# Design review of a minibinder against a Bacteroidota 8-oxo-dGTP diphosphatase

The starting design was a 78-residue minibinder: MELLPVELSRSSLDENLLAVRVEDDGQDYYFVADVDPDDEIRVVAREEGGRPVAILTRTRNGRRERFEMRAYRLSDFQ

Its target was an 8-oxo-dGTP diphosphatase from Bacteroidota: MNQTSAFNLRVYGILQNEKEEILVTNEYRMNRYMTKFPGGGLEYGEGTIDCLKREFREELGIDISIKSHFYTTDYYQKAQFFENMQLISIYYIVNFNNYASIVTKEKVNNIPKTEGAQAFRWIDMSDLNEEDFTFPIDRKVVQMLKATL

Predicted structure:
Amino acid sequence: MNQTSAFNLRVYGILQNEKEEILVTNEYRMNRYMTKFPGGGLEYGEGTIDCLKREFREELGIDISIKSHFYTTDYYQKAQFFENMQLISIYYIVNFNNYASIVTKEKVNNIPKTEGAQAFRWIDMSDLNEEDFTFPIDRKVVQMLKATL
Amino acid sequence: MELLPVELSRSSLDENLLAVRVEDDGQDYYFVADVDPDDEIRVVAREEGGRPVAILTRTRNGRRERFEMRAYRLSDFQ
């Protein structure tokens, strides 16, 4: 008998540079490779914009600004890791003024097989493929982005 | 040694991922380990040094192993 139901709130940034490329993160966690948008989990005591700015500072060392809200999960999305957990993911369009300062790798498959390893890469909007993303909600966001081309 | 309540889950993303939620003093703690779908498993949790520790016992092909599960924050999951 499960005693606890919970929400997992996550915030992600869609960062497009002047070459119409989108920033994507690849990670190795829990013995698995993952492809995601940059961002992470909301912590108690912060707003969603604070969360996203914190995540970009932590992961990339940059200070982004918010351009607009893009999408918030609007259907029941079960968490991938726990039976009694519901995901709500919030996506913002973000800006940054020095894209060249963002350290990236051209090939995602070369990150170390070490817990917490992470690398970023730019993907041309015309080359976005939802099948390259690990999580269903990110795949839906990719489909939405492709529909705006 | 007082045992803590545990809740076990298998990931819908990866059937080899065992996720464990442990409650201690009204707070949740999270742990993960790799298992095979057919492994016989048992998890016990207890407080050590002011925080929960989860110990997995896994039996595979008659072979029994015990180890401490790796802890994660809720923000580490999707």
């Amino acid at each position: 008998m499960n005693q606890t139901s919970a929400f997992n709130l996550r915030v992600y940034g869609i960062l497009q540079n002047e070459k119409e490329e989108i920033l994507v993160t690849n990670e190795y966690r829990m013995n698995r490779y993952m492809t995601k948008f940059p961002g992470g989990g909301l912590e108690y005591g912060e707003g969603t914009i604070d969360c996203l700015k914190r995540e970009f500072r932590e992961e990339l060392g940059i200070d982004i600004s918010i351009k607009s809200h893009f999408y918030t999960t609007d259907y029941y999305q079960k968490a991938q890791f726990f039976e009694n957990m519901q995901l709500i993911s919030i996506y913002y369009i973000v800006n940054f003024n020095n894209y060249a300062s963002i350290v990236t790798k051209e090939k995602v498959n070369n990150i170390p097989k070490t817990e917490g390893a992470q690398a970023f890469r730019w993907i041309d909007m015309s080359d976005l493929n939802e099948e390259d993303f690990t999580f269903p909600i990110d795949r839906k966001v990719v489909q939405m982005l492709k529909a705006t081309l | 040694m007082e045992l803590l309540p545990v809740e076990l889950s298998r990931s819908s993303l990866d059937e080899n991922l065992l996720a464990v939620r442990v409650e201690d003093d009204g707070q949740d703690y999270y742990f993960v380990a790799d298992v095979d779908p057919d492994d016989e498993i048992r998890v016990v949790a207890r407080e050590e040094g002011g925080r929960p520790v989860a110990i997995l016992t896994r039996t595979r092909n008659g072979r029994r192993e015990r180890f401490e599960m790796r802890a994660y924050r809720l923000s580490d999951f999707q």

All structures and outcomes here were predictions, untested by experiment.

The binder's strands lay against target Met30, Phe81 and Phe82, and its loop around Ser12 paired with the backbone of target Gln80. Binder Asp14 and Asp34 met target Arg32, while the binder's C-terminal tail reached target Asn8, Arg10, Tyr12 and Arg29.

Round 1. R73E reversed the charge of binder Arg73, a tail residue salt-bridged to target Glu43. The change was predicted to be neutral for binding and was not kept. Glu73 found no steady partner, suggesting that the bridge had contributed little.

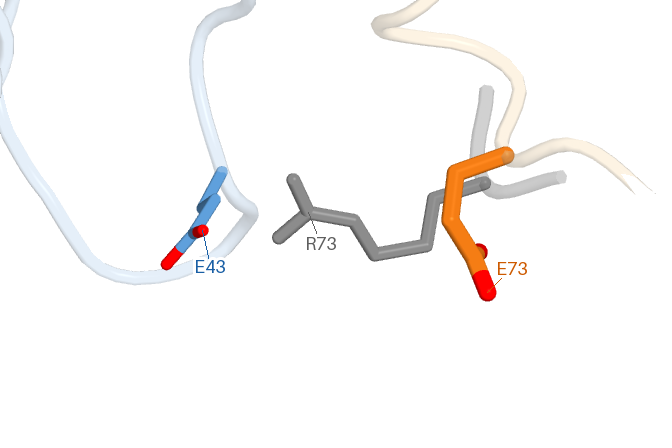
R73E near target Glu43, with the old side chain gray, the new one orange and target residues blue. Dashes in these pictures mark polar contacts in a single prediction; only those that persist from model to model count as bonds in the text.

Round 2. N16D+A19G+D34E changed binder loop residue Asn16, which grazed target Arg32, and two strand residues: Ala19, against target Phe82, and Asp34, bonded to target Asn31 and Arg32. With these mutations the binder was expected to bind more tightly, and it became the working design. Asp16 and Glu34 both formed salt bridges with target Arg32, while Gly19 only brushed target Phe81 and Phe82. Extra charge pairing or more room for the rings may have helped, but no mutation was isolated.

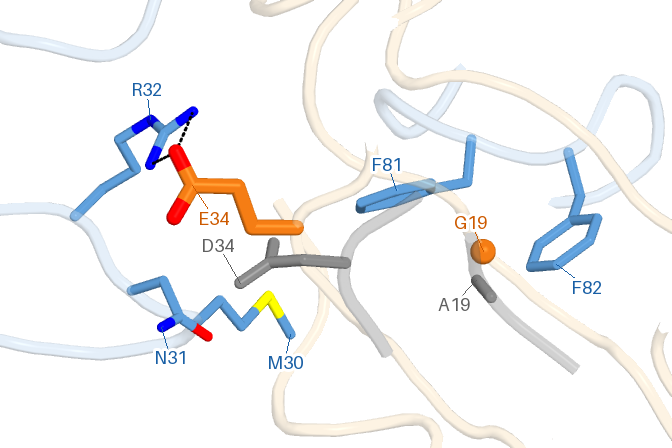
D34E and A19G with target Met30, Asn31, Arg32, Phe81 and Phe82.

Round 3. D16N+G19A+D28I reverted binder Asp16, paired with target Arg32, and Gly19, beside the target's phenylalanines, and replaced strand residue Asp28, which had no steady contact. In this binder, the set reduced predicted binding. Ala19 met target Phe81 and Phe82, but Asn16 lost the bridge and Ile28 remained unengaged. Either reversion, or Ile28 itself, could have been responsible.

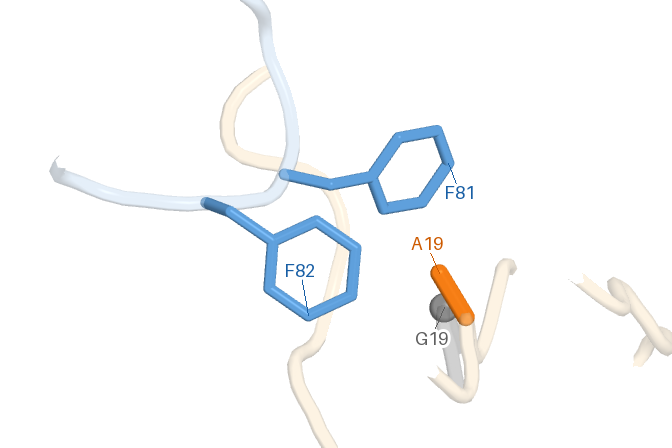
G19A with target Phe81 and Phe82.

Round 4. Q78R replaced the binder's terminal Gln78, which hydrogen-bonded to target Tyr12 and lay against target Arg10, Lys36 and Phe135. The prediction was about level with the working design, which stood. Arg78 kept a backbone pairing with target Gln80 but lost the Tyr12 bond and brought positive charge near Arg10. An added hydrogen bond to Gln80 may have compensated.

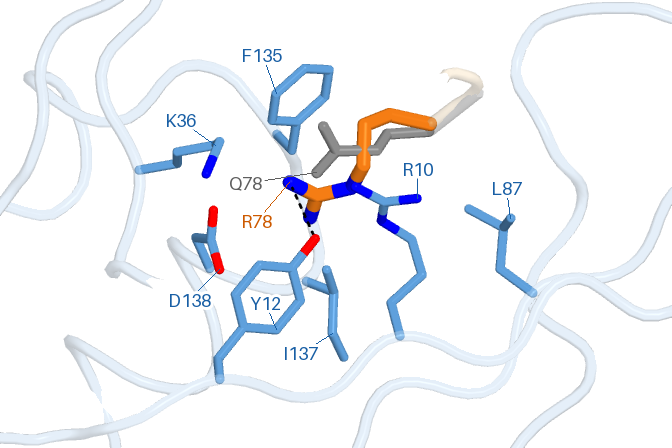
Q78R with target residues including Arg10, Tyr12, Lys36 and Phe135.

Round 5. G19I+E23L+Q78W replaced binder Gly19, beside target Phe81 and Phe82; Glu23, an unengaged strand residue; and Gln78, bonded to target Tyr12. Predicted affinity worsened. The pose shifted, with Ile19 against both rings and Trp78 reaching target Arg29, Met30 and Met34, while binder Glu7 and Ser9 left target Phe82. The added bulk probably displaced useful contacts.

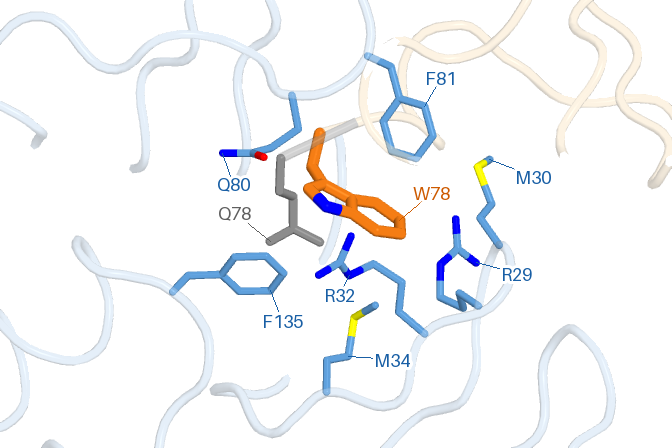
Q78W with target residues including Arg29, Met30, Met34, Phe81 and Phe135.

Round 6. D76L replaced binder Asp76, a tail residue then in light contact with target Arg10 and Met30. The change was predicted to hurt binding severely, leaving no reliable pose. Asp76 had bridged to target Arg29 in the starting design, so an acid plausibly suited this basic patch better than a hydrophobic group.

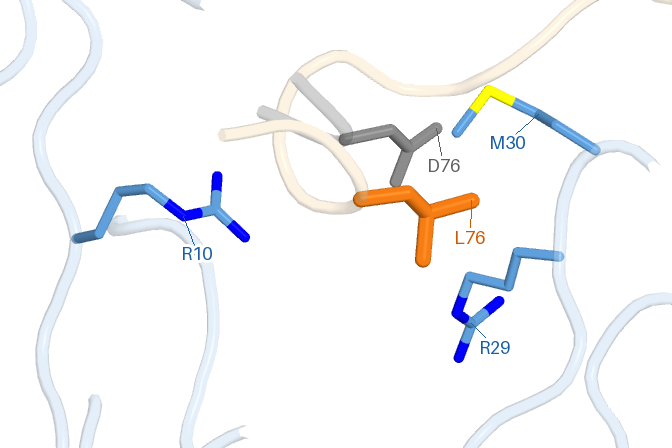
D76L with target Arg10, Arg29 and Met30.

Round 7. G19Y put an aromatic ring at binder Gly19, which skimmed target Phe81 and Phe82. With it, the binder was expected to bind far less tightly and could not be placed with confidence. Tyrosine probably needed space that the target's rings occupied.

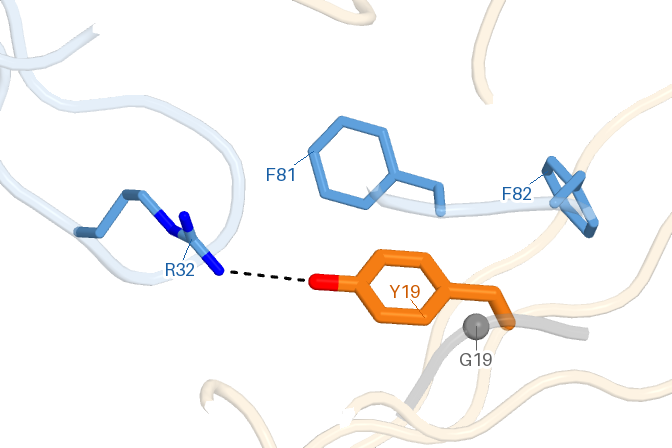
G19Y with target Arg32, Phe81 and Phe82.

Round 8. S12R lengthened binder Ser12, the loop residue hydrogen-bonded to the backbone of target Gln80. The mutation boosted predicted binding and entered the working design. Arg12 kept the backbone pairing, lay along target Lys78 and Gln80, hydrogen-bonded to the backbones of target Ala79, Phe81 and Phe82, and formed a salt bridge with target Glu83. Its reach, charge and multiple donors apparently suited this target loop.

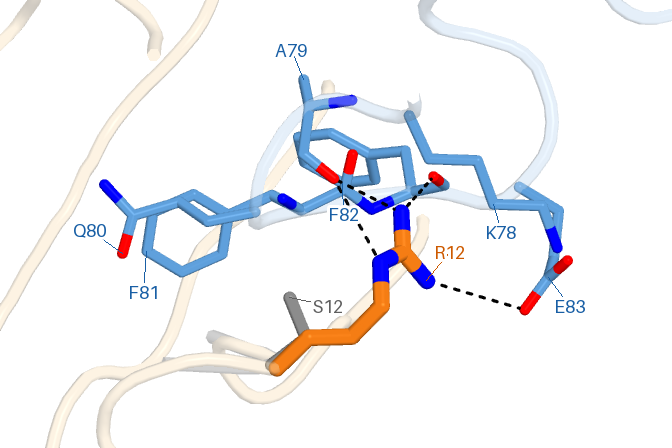
S12R with target Lys78 through Glu83.

Round 9. Y72F removed the hydroxyl from binder Tyr72, a tail residue resting on target Met30 and Glu115 and hydrogen-bonded to the latter. The computed result was a regression from the working design. Phe72 held no steady contact, suggesting that the hydroxyl had anchored the whole ring.

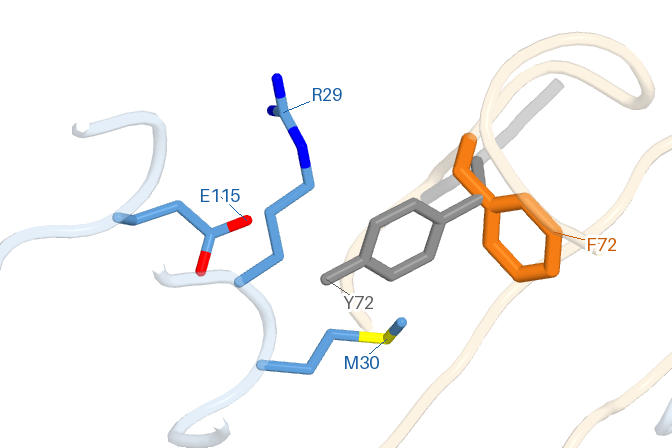
Y72F with target Arg29, Met30 and Glu115.

Round 10. R70H replaced binder Arg70, a loop residue lying against target Glu115. Predicted affinity was maintained, and the working design kept arginine. His70 made the same contact, which apparently did not require a full positive charge.

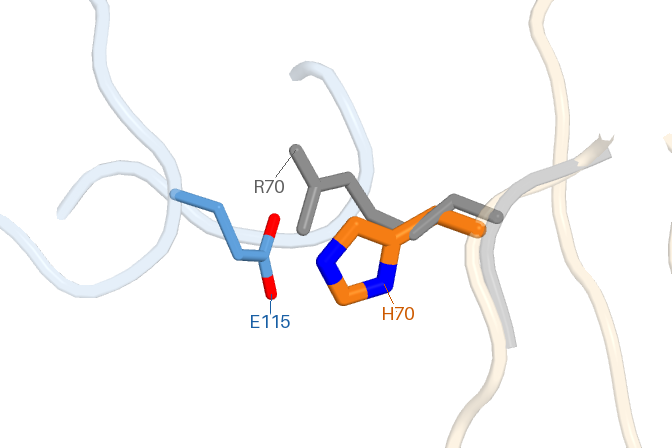
R70H with target Glu115.

Round 11. S75D added a charge at binder Ser75, a tail residue whose backbone hydrogen-bonded to target Arg10. The change was predicted to hurt binding greatly, and no dependable pose emerged. An acid near arginine might have looked attractive, and the contacts did not explain the loss.

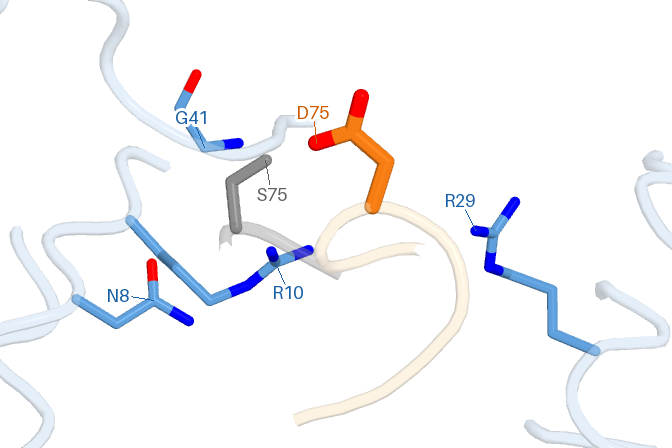
S75D laid onto the earlier design's pose, with target Asn8, Arg10, Arg29 and Gly41.

Round 12. D14Y+R21E+Y30E replaced binder loop residue Asp14, salt-bridged to target Arg32, and strand residues Arg21 and Tyr30, both against target Phe82. The binder was expected to bind much less tightly, with no trustworthy placement. Losing the bridge and putting acids beside a hydrophobic ring were both plausible causes that this round could not separate.

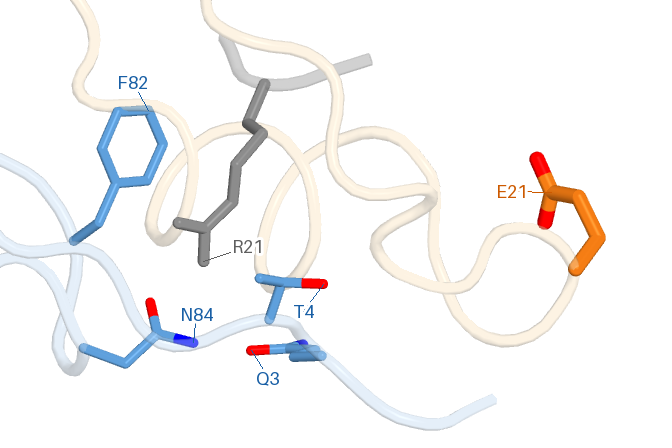
R21E laid onto the earlier design's pose, with target Gln3, Thr4, Phe82 and Asn84.

Round 13. G19M introduced a flexible side chain at binder Gly19, next to target Phe81 and Phe82. It sharply reduced predicted binding and left the pose uncertain. As with tyrosine, crowding seemed likely, even for a chain that could bend.

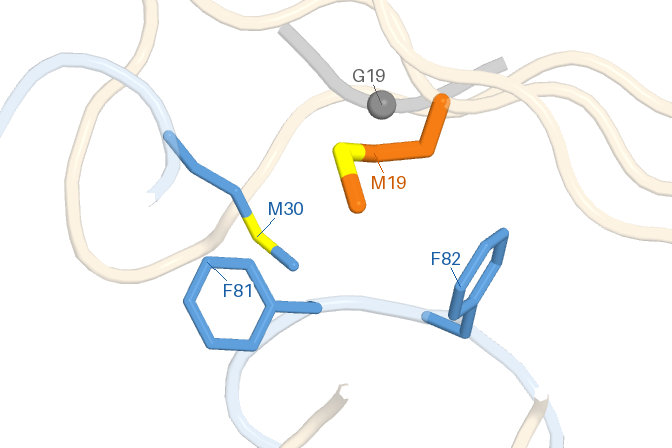
G19M with target Met30, Phe81 and Phe82.

Round 14. F77M replaced binder Phe77, a tail residue nestled against target Met30, Phe81 and Met85, with its backbone bonded to target Asn8. The prediction improved on the working design, and the mutation was carried forward. Met77 stayed against target Phe81 and Met85, and binder Gln78 gained a hydrogen bond to target Arg10 while leaving target Lys36. A more pliable hydrophobic group may have let the tail settle.

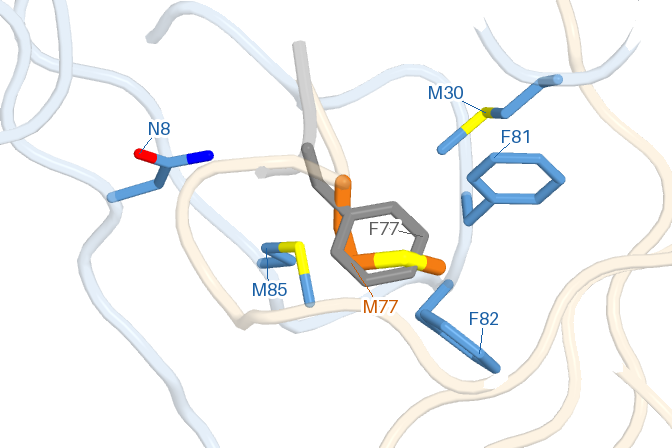
F77M with target Asn8, Met30, Phe81, Phe82 and Met85.

Round 15. L18R put a charge at binder Leu18, a strand residue in marginal contact with target Phe81. Predicted affinity worsened greatly, and no reliable pose remained. So slight a contact did not explain this; the leucine may instead have supported the binder's own fold.

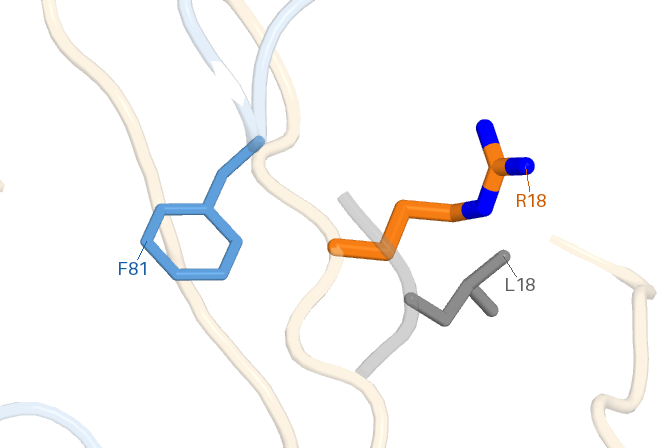
L18R with target Phe81.

Round 16. S11M+G19D+D76G replaced binder loop residue Ser11, hydrogen-bonded to target Gln80; Gly19, by the target's phenylalanines; and Asp76, now salt-bridged to target Arg29. The combination was predicted to hurt binding severely, with no credible pose. Lost polar bonds or an acid crowded against the rings could each have contributed.

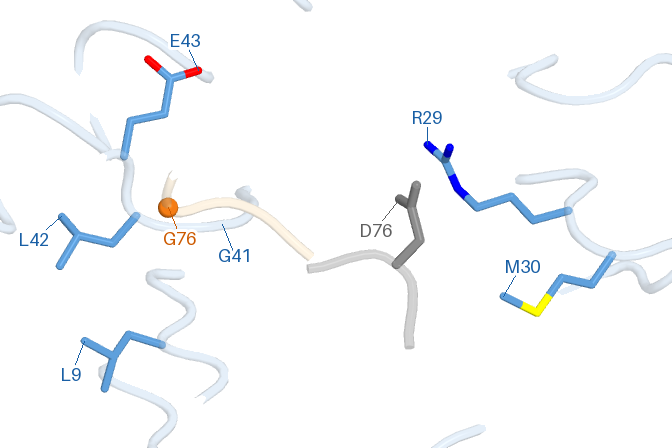
D76G laid onto the earlier design's pose, with target residues including Arg29, Met30 and Gly41.

Round 17. S9F+S11M+M77W enlarged three binder residues around target Phe81: Ser9, bonded from the first strand to the backbone of target Phe82; Ser11, bonded to target Gln80; and Met77, also against target Met85. The binder was expected to bind far less tightly, and its placement was uncertain. Overfilling the space around Phe81 was a likely cause, though no single mutation could be blamed.

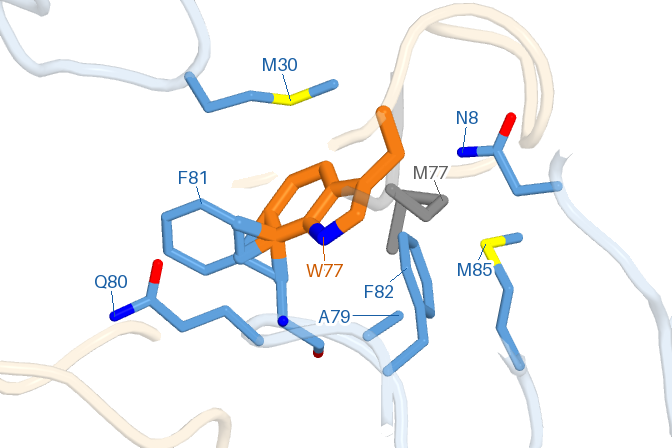
M77W with target residues including Met30, Phe81, Phe82 and Met85.

Round 18. Y30M replaced binder Tyr30, a third-strand residue pressed against target Phe82 and Met85. It greatly reduced predicted binding, and no dependable pose was found. This site may have needed a broad, rigid ring that methionine could not mimic.

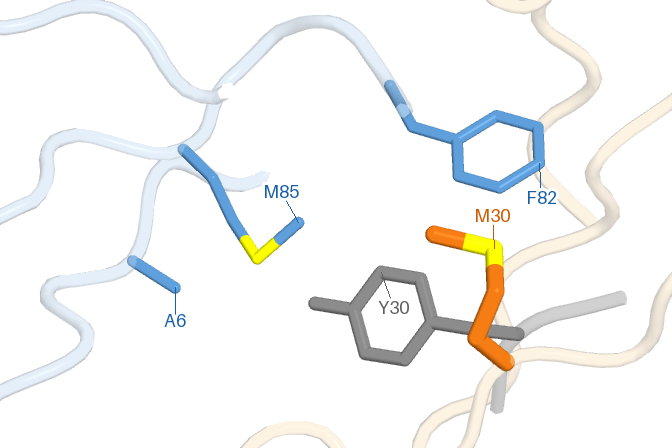
Y30M with target Ala6, Phe82 and Met85.

Round 19. R21S shortened binder Arg21, a second-strand residue that lay on target Phe82 and hydrogen-bonded to the backbone of target Thr4. The prediction fell behind the working design. Ser21 still touched Phe82 but lost the Thr4 bond, and binder Arg12 lost its bond to the backbone of target Phe81. Arginine's reach probably helped steady this edge.

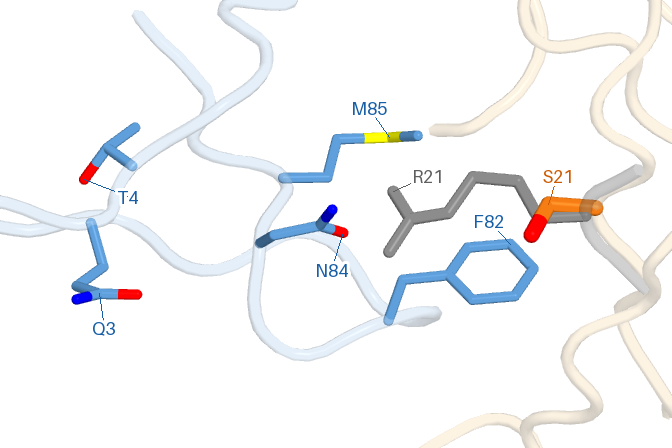
R21S with target Gln3, Thr4, Phe82, Asn84 and Met85.

The best design carried S12R+N16D+A19G+D34E+F77M, had a confidently modelled interface and was predicted to bind far better than the start: MELLPVELSRSRLDEDLLGVRVEDDGQDYYFVAEVDPDDEIRVVAREEGGRPVAILTRTRNGRRERFEMRAYRLSDMQ

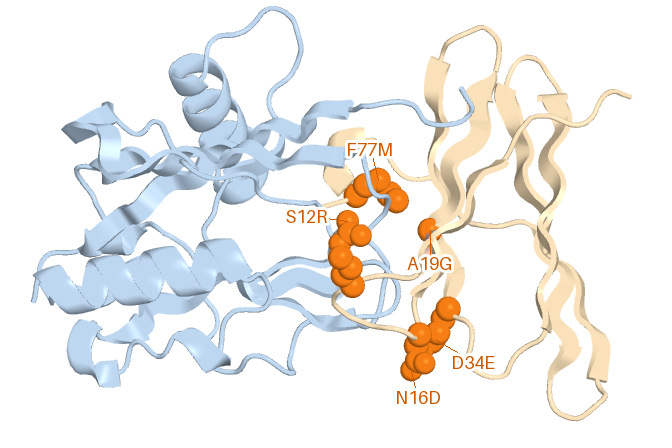
The whole final complex, with the target pale blue, the binder pale orange and side chains that differ from the start as orange spheres.

The predictions favored a binder that cradled target Phe81 and Phe82 without crowding them. On the binder, that meant glycine at 19, tyrosine at 30, a long arginine at 21 and flexible methionine at 77, with small serines retained at 9 and 11, although those two were varied only in combinations.

Around that center, the predictions favored polar anchors: binder Arg12 along the target loop from Lys78 to Glu83, the hydroxyl of binder Tyr72 toward target Glu115, and binder Asp76 near target Arg29. Acids at binder 14, 16 and 34 appeared to suit target Arg32, though none was tested alone and only Asp14 and Glu34 bridged to it in the final model. Binder positions 70, 73 and 78 each tolerated a polar or charged replacement. The binder changes to avoid were bulk at 19, arginine at 18, aspartate at 75, leucine at 76, and removal of the Tyr30 ring, the Tyr72 hydroxyl or the long Arg21 side chain.